The target is acetoacetate decarboxylase from Chromobacterium violaceum, an enzyme that converts acetoacetate to acetone and carbon dioxide. The site is mostly strands and loops, mixing charged side chains, hydrophobic patches and exposed backbone.

Target sequence: MKQQEVRQRAFAMPLTSPAFPPGPYRFVNREYMIITYRTDPAAIEAVLPEPLQMAEPVVRYEFIRMPDSTGFGDYSESGQVIPVTFRGERGSYTLAMFLDDQPPLAGGRELWGFPKKAGKPRLEVHQDTLVGSLDFGPVRIATGTMGYKYEALDRSALLASLAEPNFLLKIIPHVDGSPRICELVRYHTTDVAIKGAWSAPGSLELHPHALAPVAALPVLEVLSARHFVCDLTLDLGTVVFDYLRQ

Starting minibinder, 68 residues: NEKLIQELKDIEFDSEQLVKLIDRYIDYLEAGDLEQAKHQFRRVKHEIKYLGKDIKRFIKDYIKYLKQ

Structure prediction before any mutation:
Amino acid sequence: MKQQEVRQRAFAMPLTSPAFPPGPYRFVNREYMIITYRTDPAAIEAVLPEPLQMAEPVVRYEFIRMPDSTGFGDYSESGQVIPVTFRGERGSYTLAMFLDDQPPLAGGRELWGFPKKAGKPRLEVHQDTLVGSLDFGPVRIATGTMGYKYEALDRSALLASLAEPNFLLKIIPHVDGSPRICELVRYHTTDVAIKGAWSAPGSLELHPHALAPVAALPVLEVLSARHFVCDLTLDLGTVVFDYLRQ
Amino acid sequence: NEKLIQELKDIEFDSEQLVKLIDRYIDYLEAGDLEQAKHQFRRVKHEIKYLGKDIKRFIKDYIKYLKQ
């Protein structure tokens, strides 16, 4: 293969069979259970990179089912999202995510900088209860529950919250171990169609793990539980701050 | 004074990113890739909005500085 062809085809590895396609990325019937909980503000400050600022001392713990996504297929995901402000604007910062499929793990990390690791997330209905769980290796590190479809949520408020910007810290090391990319990335979800949205009583329990420390943001009080199904497009992001450029 | 200088550096950085986004949008249009162009245009719109907010913030803070 000639150098010019390498340059023209350069998108993702392997060059001749990339781990994920270039997009766009449409999600159909994406299903969320989000349990919002109060945590220690000092614990958030310890993990939140400048210039992001804490908006509230809460965490949104997410359990997500993606049954139908362009180029990524069928997978599940679970992780922690922190409400933030950036230059006076409200948004969300993804601290950690765990998922069970290779194309979205590779694409999420390489394109946007989603902080993704392999794990076994689940989101299932068991009779009257929506149950989310996350295993990291053999260790259960998160369990969330909520009542199944107790009350309908206001879809306009949910749409407004989904329209807020999302932030990621993208880190790609150089082959010599030094930093090559260390960037704050902003992205949006677009073309959002809510198919159903509910609230109910919820619970969340997080367990310590040395390499997946979700419990370092402790659950002091569960504030809400939300369950919704939507279609959305995951747009590519933009670099908004470069830690390697002063 | 350091605050104003930082706000100008932010505007400069955001402007550089906007140029790259527009260049990519033009590339999609020239290639006839209308689906990619549609999604790229949304990114351009968002960045124009955010750059506009950063510029307004700088103007407000500069006027405040002039009144000192």
């Amino acid at each position: 293969m000639k150098q010019q062809e390498v340059r023209q085809r350069a998108f993702a590895m392997p060059l001749t069979s990339p781990a994920f396609p270039p997009g766009p990325y449409r999600f159909v019937n994406r299903e969320y259970m989000i349990i919002t909980y109060r945590t220690d503000p000092a614990a958030i400050e310890a993990v939140l990179p400048e210039p992001l600022q804490m908006a509230e001392p809460v965490v949104r713990y997410e359990f997500i089912r993606m049954p139908d996504s362009t180029g990524f297929g069928d997978y599940s995901e679970s992780g922690q999202v922190i409400p933030v402000t950036f230059r006076g604007e409200r948004g969300s910062y993804t601290l950690a995510m765990f998922l069970d499929d290779q194309p979205p793990l590779a694409g999420g990390r390489e394109l946007w900088g989603f902080p993704k690791k392999a794990g076994k997330p689940r989101l299932e209905v068991h009779q009257d209860t929506l149950v989310g769980s996350l295993d990291f290796g053999p260790v259960r590190i998160a369990t969330g529950t909520m009542g199944y479809k107790y009350e309908a949520l206001d879809r306009s408020a949910l749409l407004a919250s989904l329209a807020e910007p999302n932030f990621l810290l993208k880190i790609i090391p150089h082959v010599d171990g030094s930093p090559r990319i260390c960037e704050l990335v902003r992205y949006h979800t677009t073309d959002v169609a809510i198919k159903g949205a509910w609230s109910a009583p919820g619970s969340l329990e997080l367990h310590p793990h040395a390499l997946a420390p979700v419990a370092a943001l402790p659950v002091l009080e569960v504030l809400s539980a939300r369950h919704f199904v939507c279609d959305l497009t995951l747009d590519l992001g933009t670099v908004v701050f470069d830690y390697l450029r002063q | 004074n350091e605050k104003l200088i930082q706000e100008l550096k932010d505007i400069e950085f955001d402007s550089e990113q906007l140029v790259k986004l527009i260049d990519r949008y033009i590339d999609y249009l020239e290639a006839g890739d209308l689906e990619q162009a549609k999604h790229q245009f949304r990114r351009v719109k968002h960045e124009i909005k955010y750059l506009g907010k950063d510029i307004k913030r700088f103007i407000k803070d500069y006027i405040k500085y002039l009144k000192q």

Binder helix 1 lies against target R87 and V239 to R245, while helix 2 runs past target P24, D235, H188 and E89. All structures here are computed, and each outcome reflects a model's rating of the interface rather than a measurement. Each variant is made from, and compared with, the best design so far, called the incumbent.

## Variant 1

Q: What do H46F and E47Q do in helix 2?

A: Predicted binding stays about the same. F46 trades a hydrogen bond to target H188 for packing that extends to T190. Q47 holds target R186 by a hydrogen bond instead of a salt bridge.

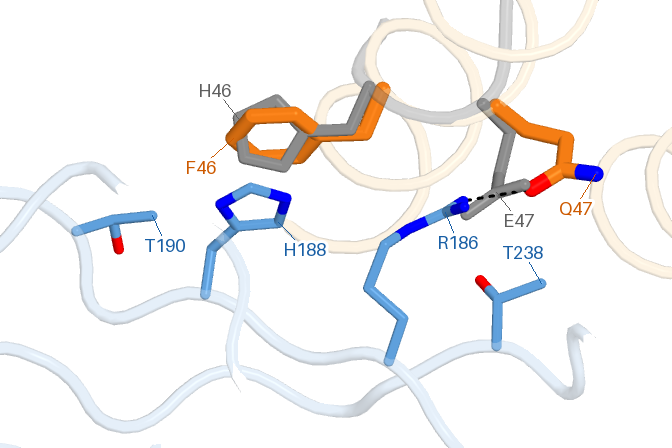
H46F and E47Q, with old side chains gray, new ones orange, and target R186, H188 and T190 blue. These views use one predicted model apiece and draw its polar contacts as dashes; the text goes by what most predictions agree on, which may be fewer bonds.

## Variant 2

Q: How do R43Q and E47H fare?

A: The calculation has no clear preference. Q43 keeps arginine's hydrogen bond to the target backbone at G237 but loses that at L236. H47 gives up target R186 and bonds to T238.

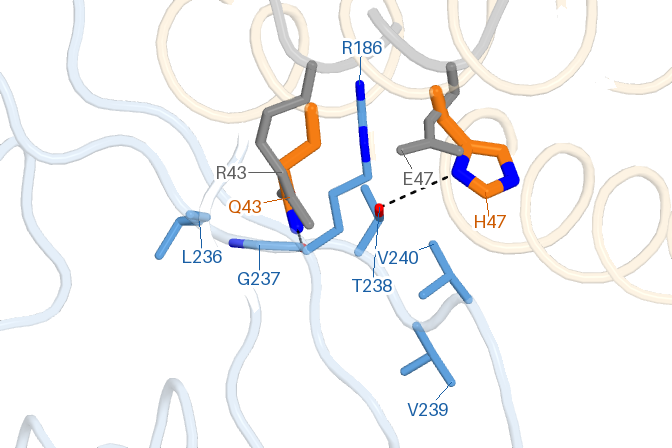
R43Q and E47H beside target R186, L236, G237 and T238.

## Variant 3

Q: What follows from H39Y and R43T?

A: The modelled interface improves greatly, making this the incumbent. H39 only grazed the target, whereas Y39 nestles against its G23, P24, Y25, D235 and L236 and hydrogen-bonds to the L234 backbone. The shorter T43 still bonds to the backbone of target L236. Tyrosine plausibly fills the space between the loops, though the changes share the credit.

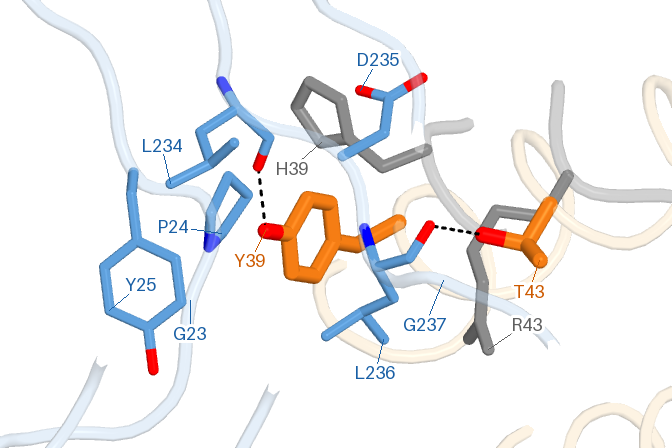
H39Y and R43T with target G23 to Y25 and L234 to G237.

## Variant 4

Q: What about H46R with E47T?

A: The pair is slightly favored by the calculation and is carried forward. R46 adds a hydrogen bond to target H188 and a salt bridge to D235. These may offset the salt bridge to target R186 that the short, neutral T47 gives up.

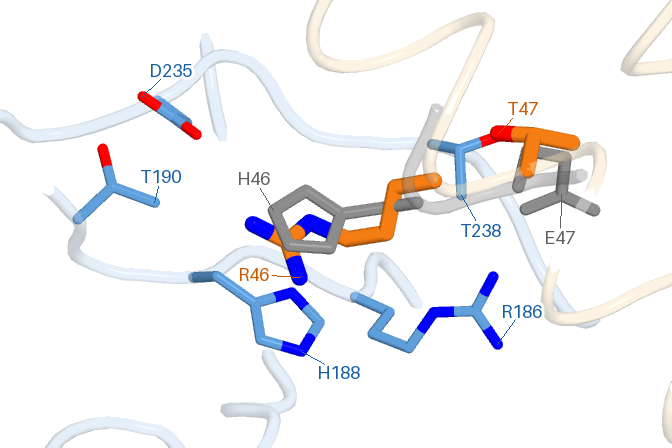
H46R and E47T near target R186, H188, D235 and T238.

## Variant 5

Q: How does the incumbent respond to T43R and K53M?

A: It is predicted to bind worse. R43 moves its backbone hydrogen bond from target L236 to G237, and uncharged M53 touches target E89 without lysine's salt bridge. Either could be responsible.

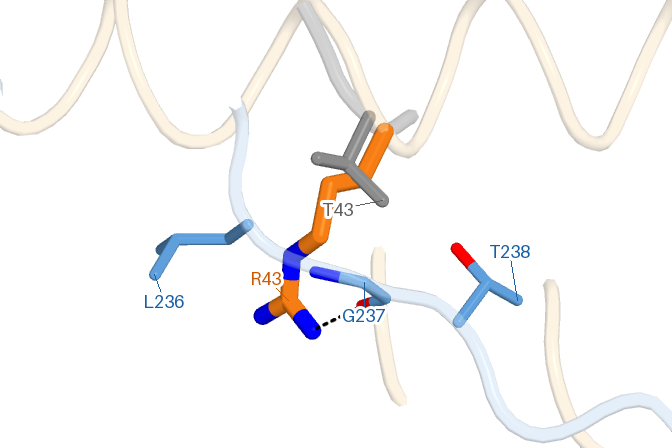
T43R beside target L236, G237 and T238.

## Variant 6

Q: Does R42K matter?

A: Expected affinity hardly moves. Lysine preserves the hydrogen bond to target T190 and the salt bridges to D191 and D235, suggesting that either positive side chain suits this acidic patch.

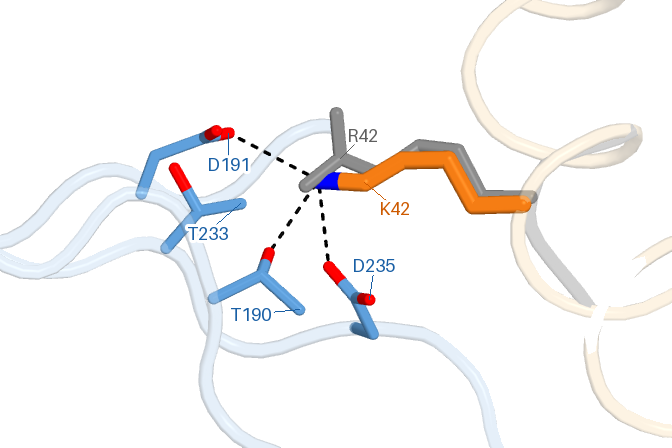
R42K with target T190, D191 and D235.

## Variant 7

Q: What happens with D10W in helix 1 and R57Q in helix 2?

A: The modelled interface rates much the same. W10 exchanges a salt bridge to target R87 for added packing against F86 and F241. Q57 lets go of target R87, shedding a backbone hydrogen bond but also a close approach of like charges.

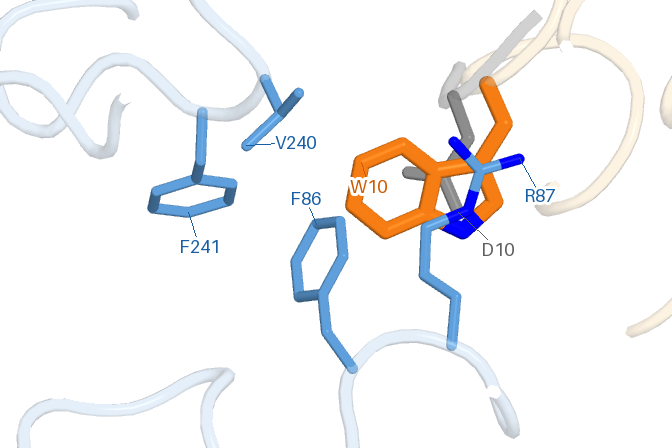
D10W near target F86, R87 and F241.

## Variant 8

Q: Where do F13E and Y39W lead?

A: They are expected to reduce affinity sharply. E13 forms a salt bridge with target R245 but covers less of the strand, losing F241 and D242. W39 still lies between the loops, without the hydrogen bond to target L234. Both losses may contribute.

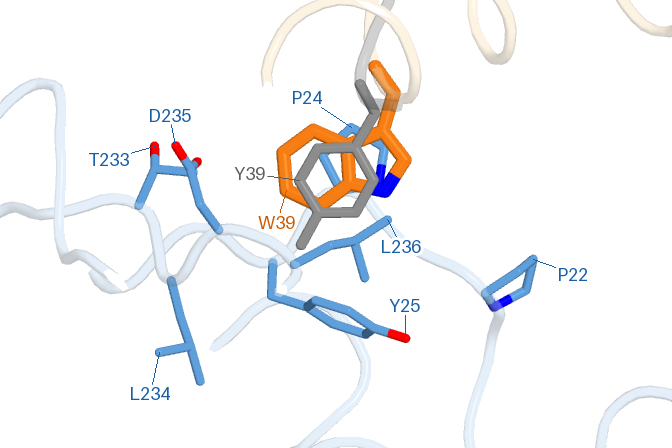
Y39W among target P24, Y25, L234 and L236.

## Variant 9

Q: What is the effect of R42Y and R46L?

A: The modelled interface deteriorates greatly. Y42 and L46 merely rest against target D235 and H188, without the arginines' hydrogen bonds and salt bridges. Leaving target D191 and D235 with no positive partner is a likely cause.

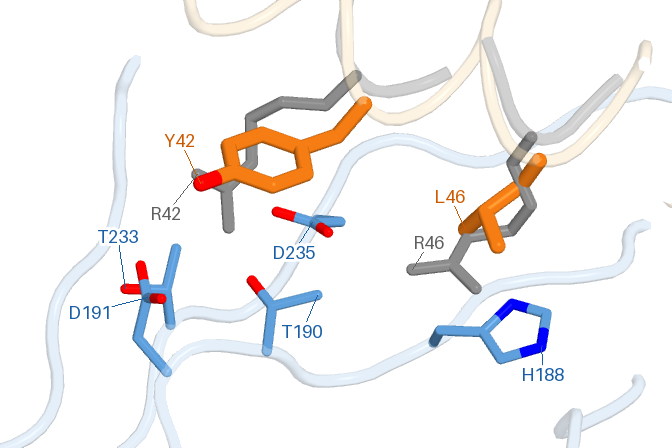
R42Y and R46L with target H188, T190, D191 and D235.

## Variant 10

Q: How do Q17E and R46F compare with the incumbent?

A: They are predicted to bind about equally well. E17 stays against target V239. F46 replaces arginine's polar contacts with ring packing across target H188 and T190, which may compensate.

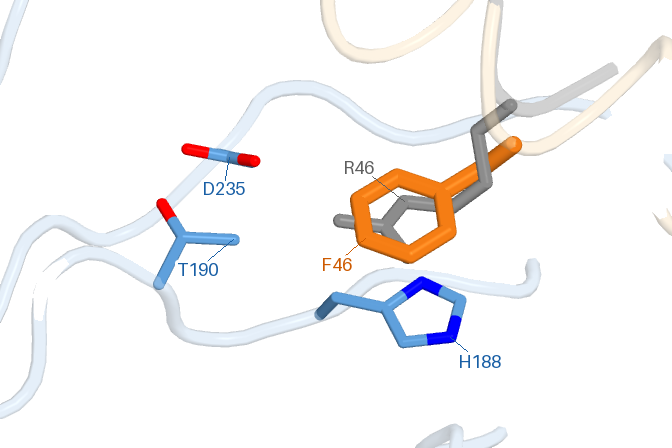
R46F beside target H188, T190 and D235.

## Variant 11

Q: And R46Y with K64E?

A: The calculation is essentially indifferent. Y46 lies against target H188 and T190, as phenylalanine did. Binder position 64 makes no lasting contact with either charge.

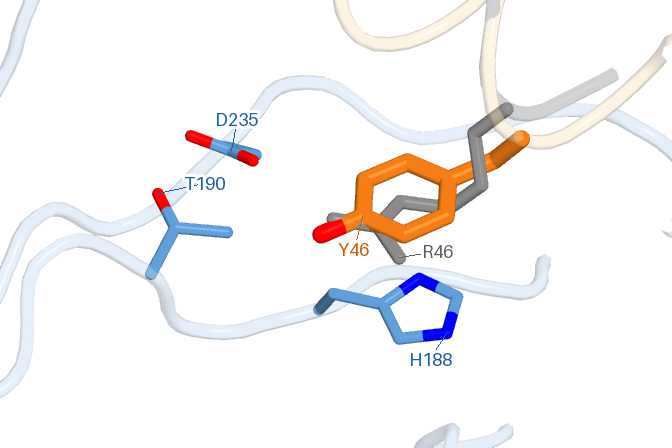
R46Y beside target H188, T190 and D235.

## Variant 12

Q: What do Q40V and R42Y bring?

A: They are predicted to destabilize the complex. V40 gains contact with target L236, but Y42 hardly reaches D191 and D235 and loses the bond to T190. As in variant 9, the missing charge at binder position 42 is a suspect, though it is not isolated.

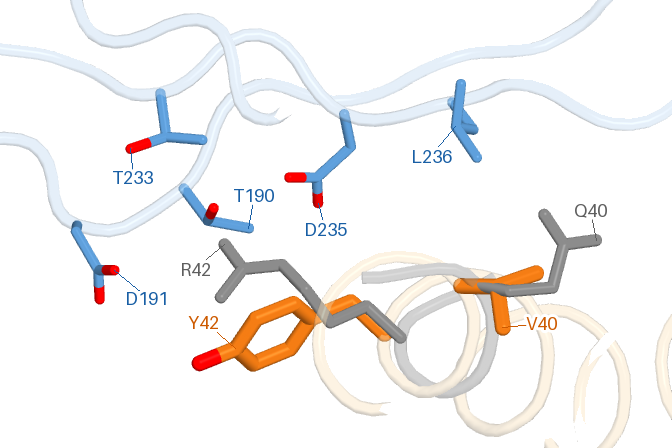
R42Y and Q40V near target T190, D191, D235 and L236.

## Variant 13

Q: How do T47Q and Y62F play out?

A: Predicted affinity is about level. The longer Q47 hydrogen-bonds to target R186 and T238, while binder position 62 stays off the interface. The contacts do not explain why the added bonds bring no gain.

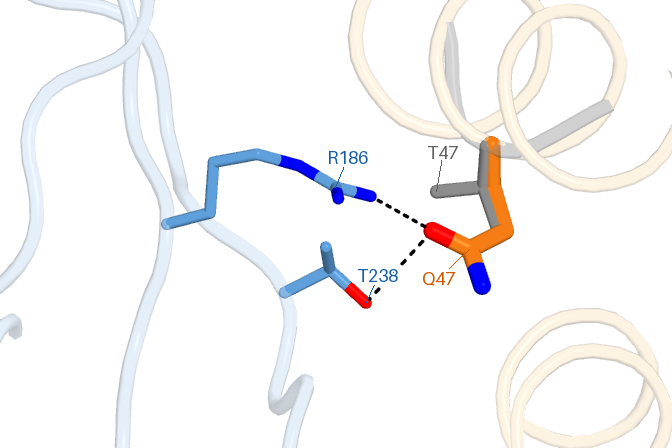
T47Q with target R186 and T238.

## Variant 14

Q: What does D14Q do alone?

A: Modelled binding is little altered. The salt bridge to target R87 gives way to a hydrogen bond with the V239 backbone, apparently an even trade.

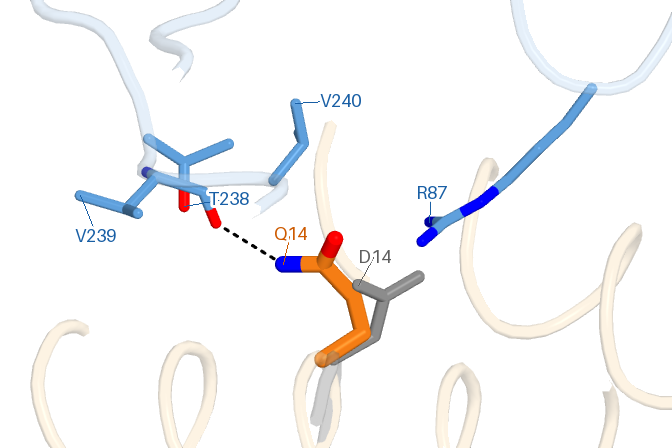
D14Q near target R87 and V239.

## Variant 15

Q: What does D54Y do alone?

A: It is expected to enhance affinity and joins the incumbent. D54, in helix 2, formed a salt bridge with target R87, and Y54 packs against that residue instead. Arginine offers a broad surface to a ring, which may be worth more here than charge pairing.

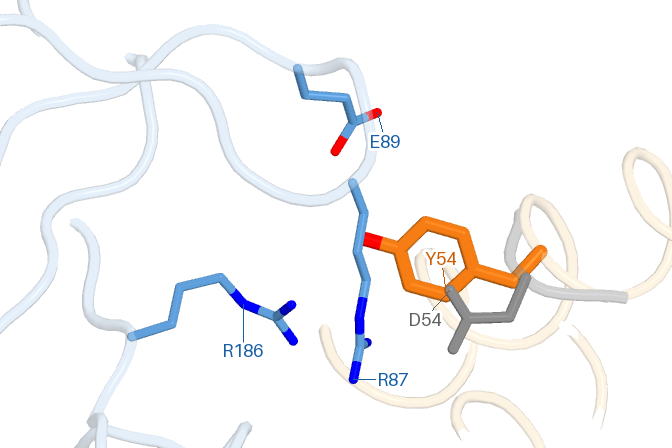
D54Y with target R87, E89 and R186.

## Variant 16

Q: What comes of D14W and Q40L?

A: The pair is disfavored by the calculation. W14 gains packing on target F86, R87 and V240 and a bond to the V240 backbone, while L40 meets target L236. The salt bridge from binder position 14 is lost, but variant 14 tolerated that, so the contacts offer no clear cause.

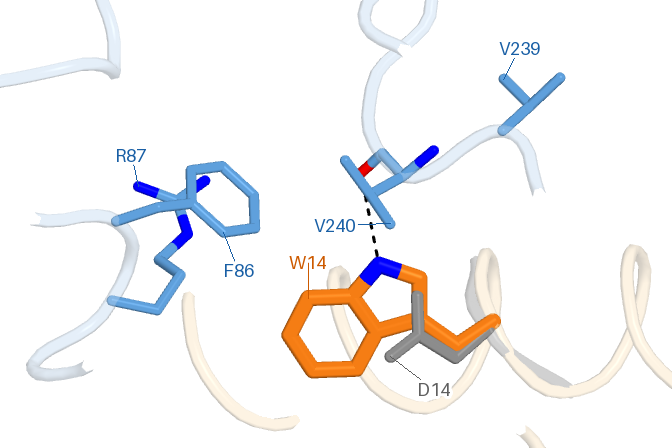
D14W among target F86, R87 and V240.

## Variant 17

Q: What if D14Q comes with Y50E?

A: The variant is predicted to bind far worse. Q14 bonds to target R87 and V239, and D14Q alone was neutral in the previous incumbent, which points to Y50E. E50 gains a salt bridge to target R186, but loses tyrosine's packing and hydrogen bond with H188 and brings negative charge near E89.

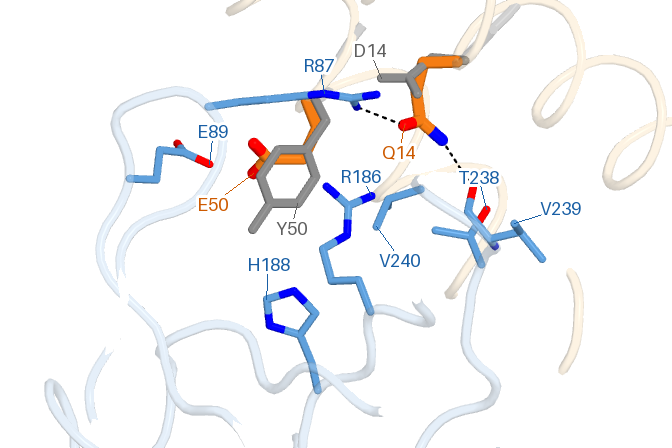
Y50E and D14Q with target R87, E89, R186, H188 and V239.

## Variant 18

Q: How do Y39H and T43R fare?

A: Restoring these starting residues is predicted to destabilize the complex greatly. H39 retains only target P24 from tyrosine's contacts, and R43 lacks threonine's bond to the target L236 backbone. This mirrors variant 3, again without separating the changes.

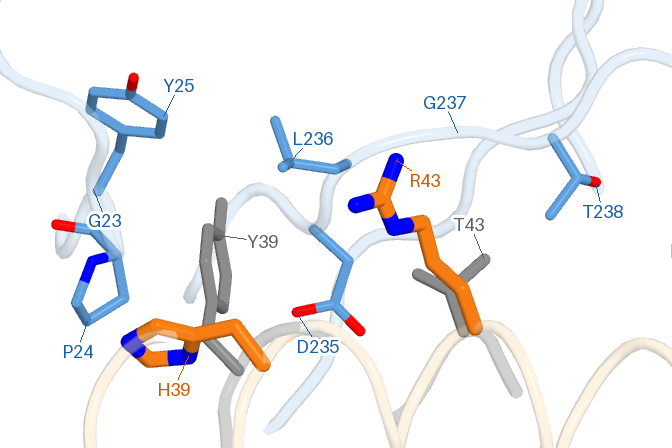
Y39H and T43R with target G23 to Y25 and D235 to T238.

## Variant 19

Q: What does R46F do by itself?

A: Computed affinity remains similar. F46 loses the hydrogen bond to target H188 but packs against it and T190, suggesting that this position does not need a charge.

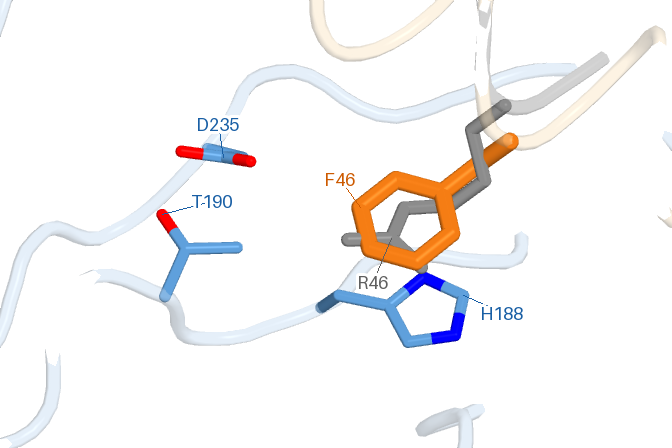
R46F near target H188, T190 and D235.

## What the target wants

The best design is variant 15, which carries H39Y, R43T, H46R, E47T and D54Y. It has a confidently modelled interface and is predicted to bind far better than the start.

Final sequence: NEKLIQELKDIEFDSEQLVKLIDRYIDYLEAGDLEQAKYQFRTVKRTIKYLGKYIKRFIKDYIKYLKQ

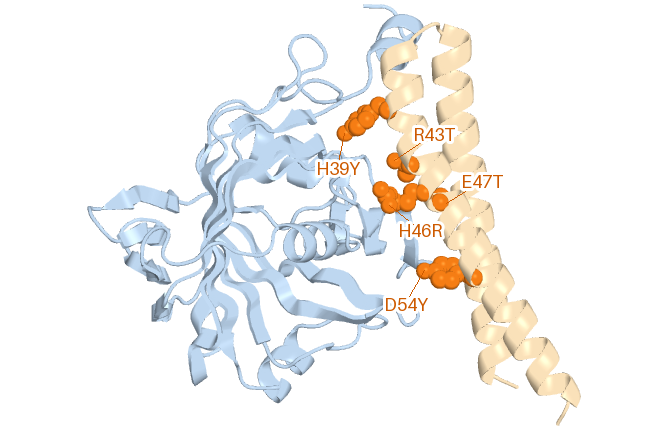
The final complex, with the target pale blue, the binder pale orange and side chains that differ from the start as orange spheres.

The predictions most clearly favor binder Y39 together with T43: a ring between the target's loops and a small polar neighbor, each bonding to exposed backbone. They also favor tyrosine at 54 against target R87. Paired changes suggest keeping a positive residue at 42 for target D191 and D235, tyrosine at 50 against target R186 and H188, and, less certainly, phenylalanine at 13 along the target's V239 strand.

Binder position 46 accepts arginine or an aromatic ring, and 47 accepts several polar side chains. The calculations argue against glutamate at 50 and disfavor the tested combinations that replace Y39, restore R43, remove the charge at 42, or put a hydrophobic residue at 40, including the one with tryptophan at 14. Added contacts alone do not guarantee better predicted binding.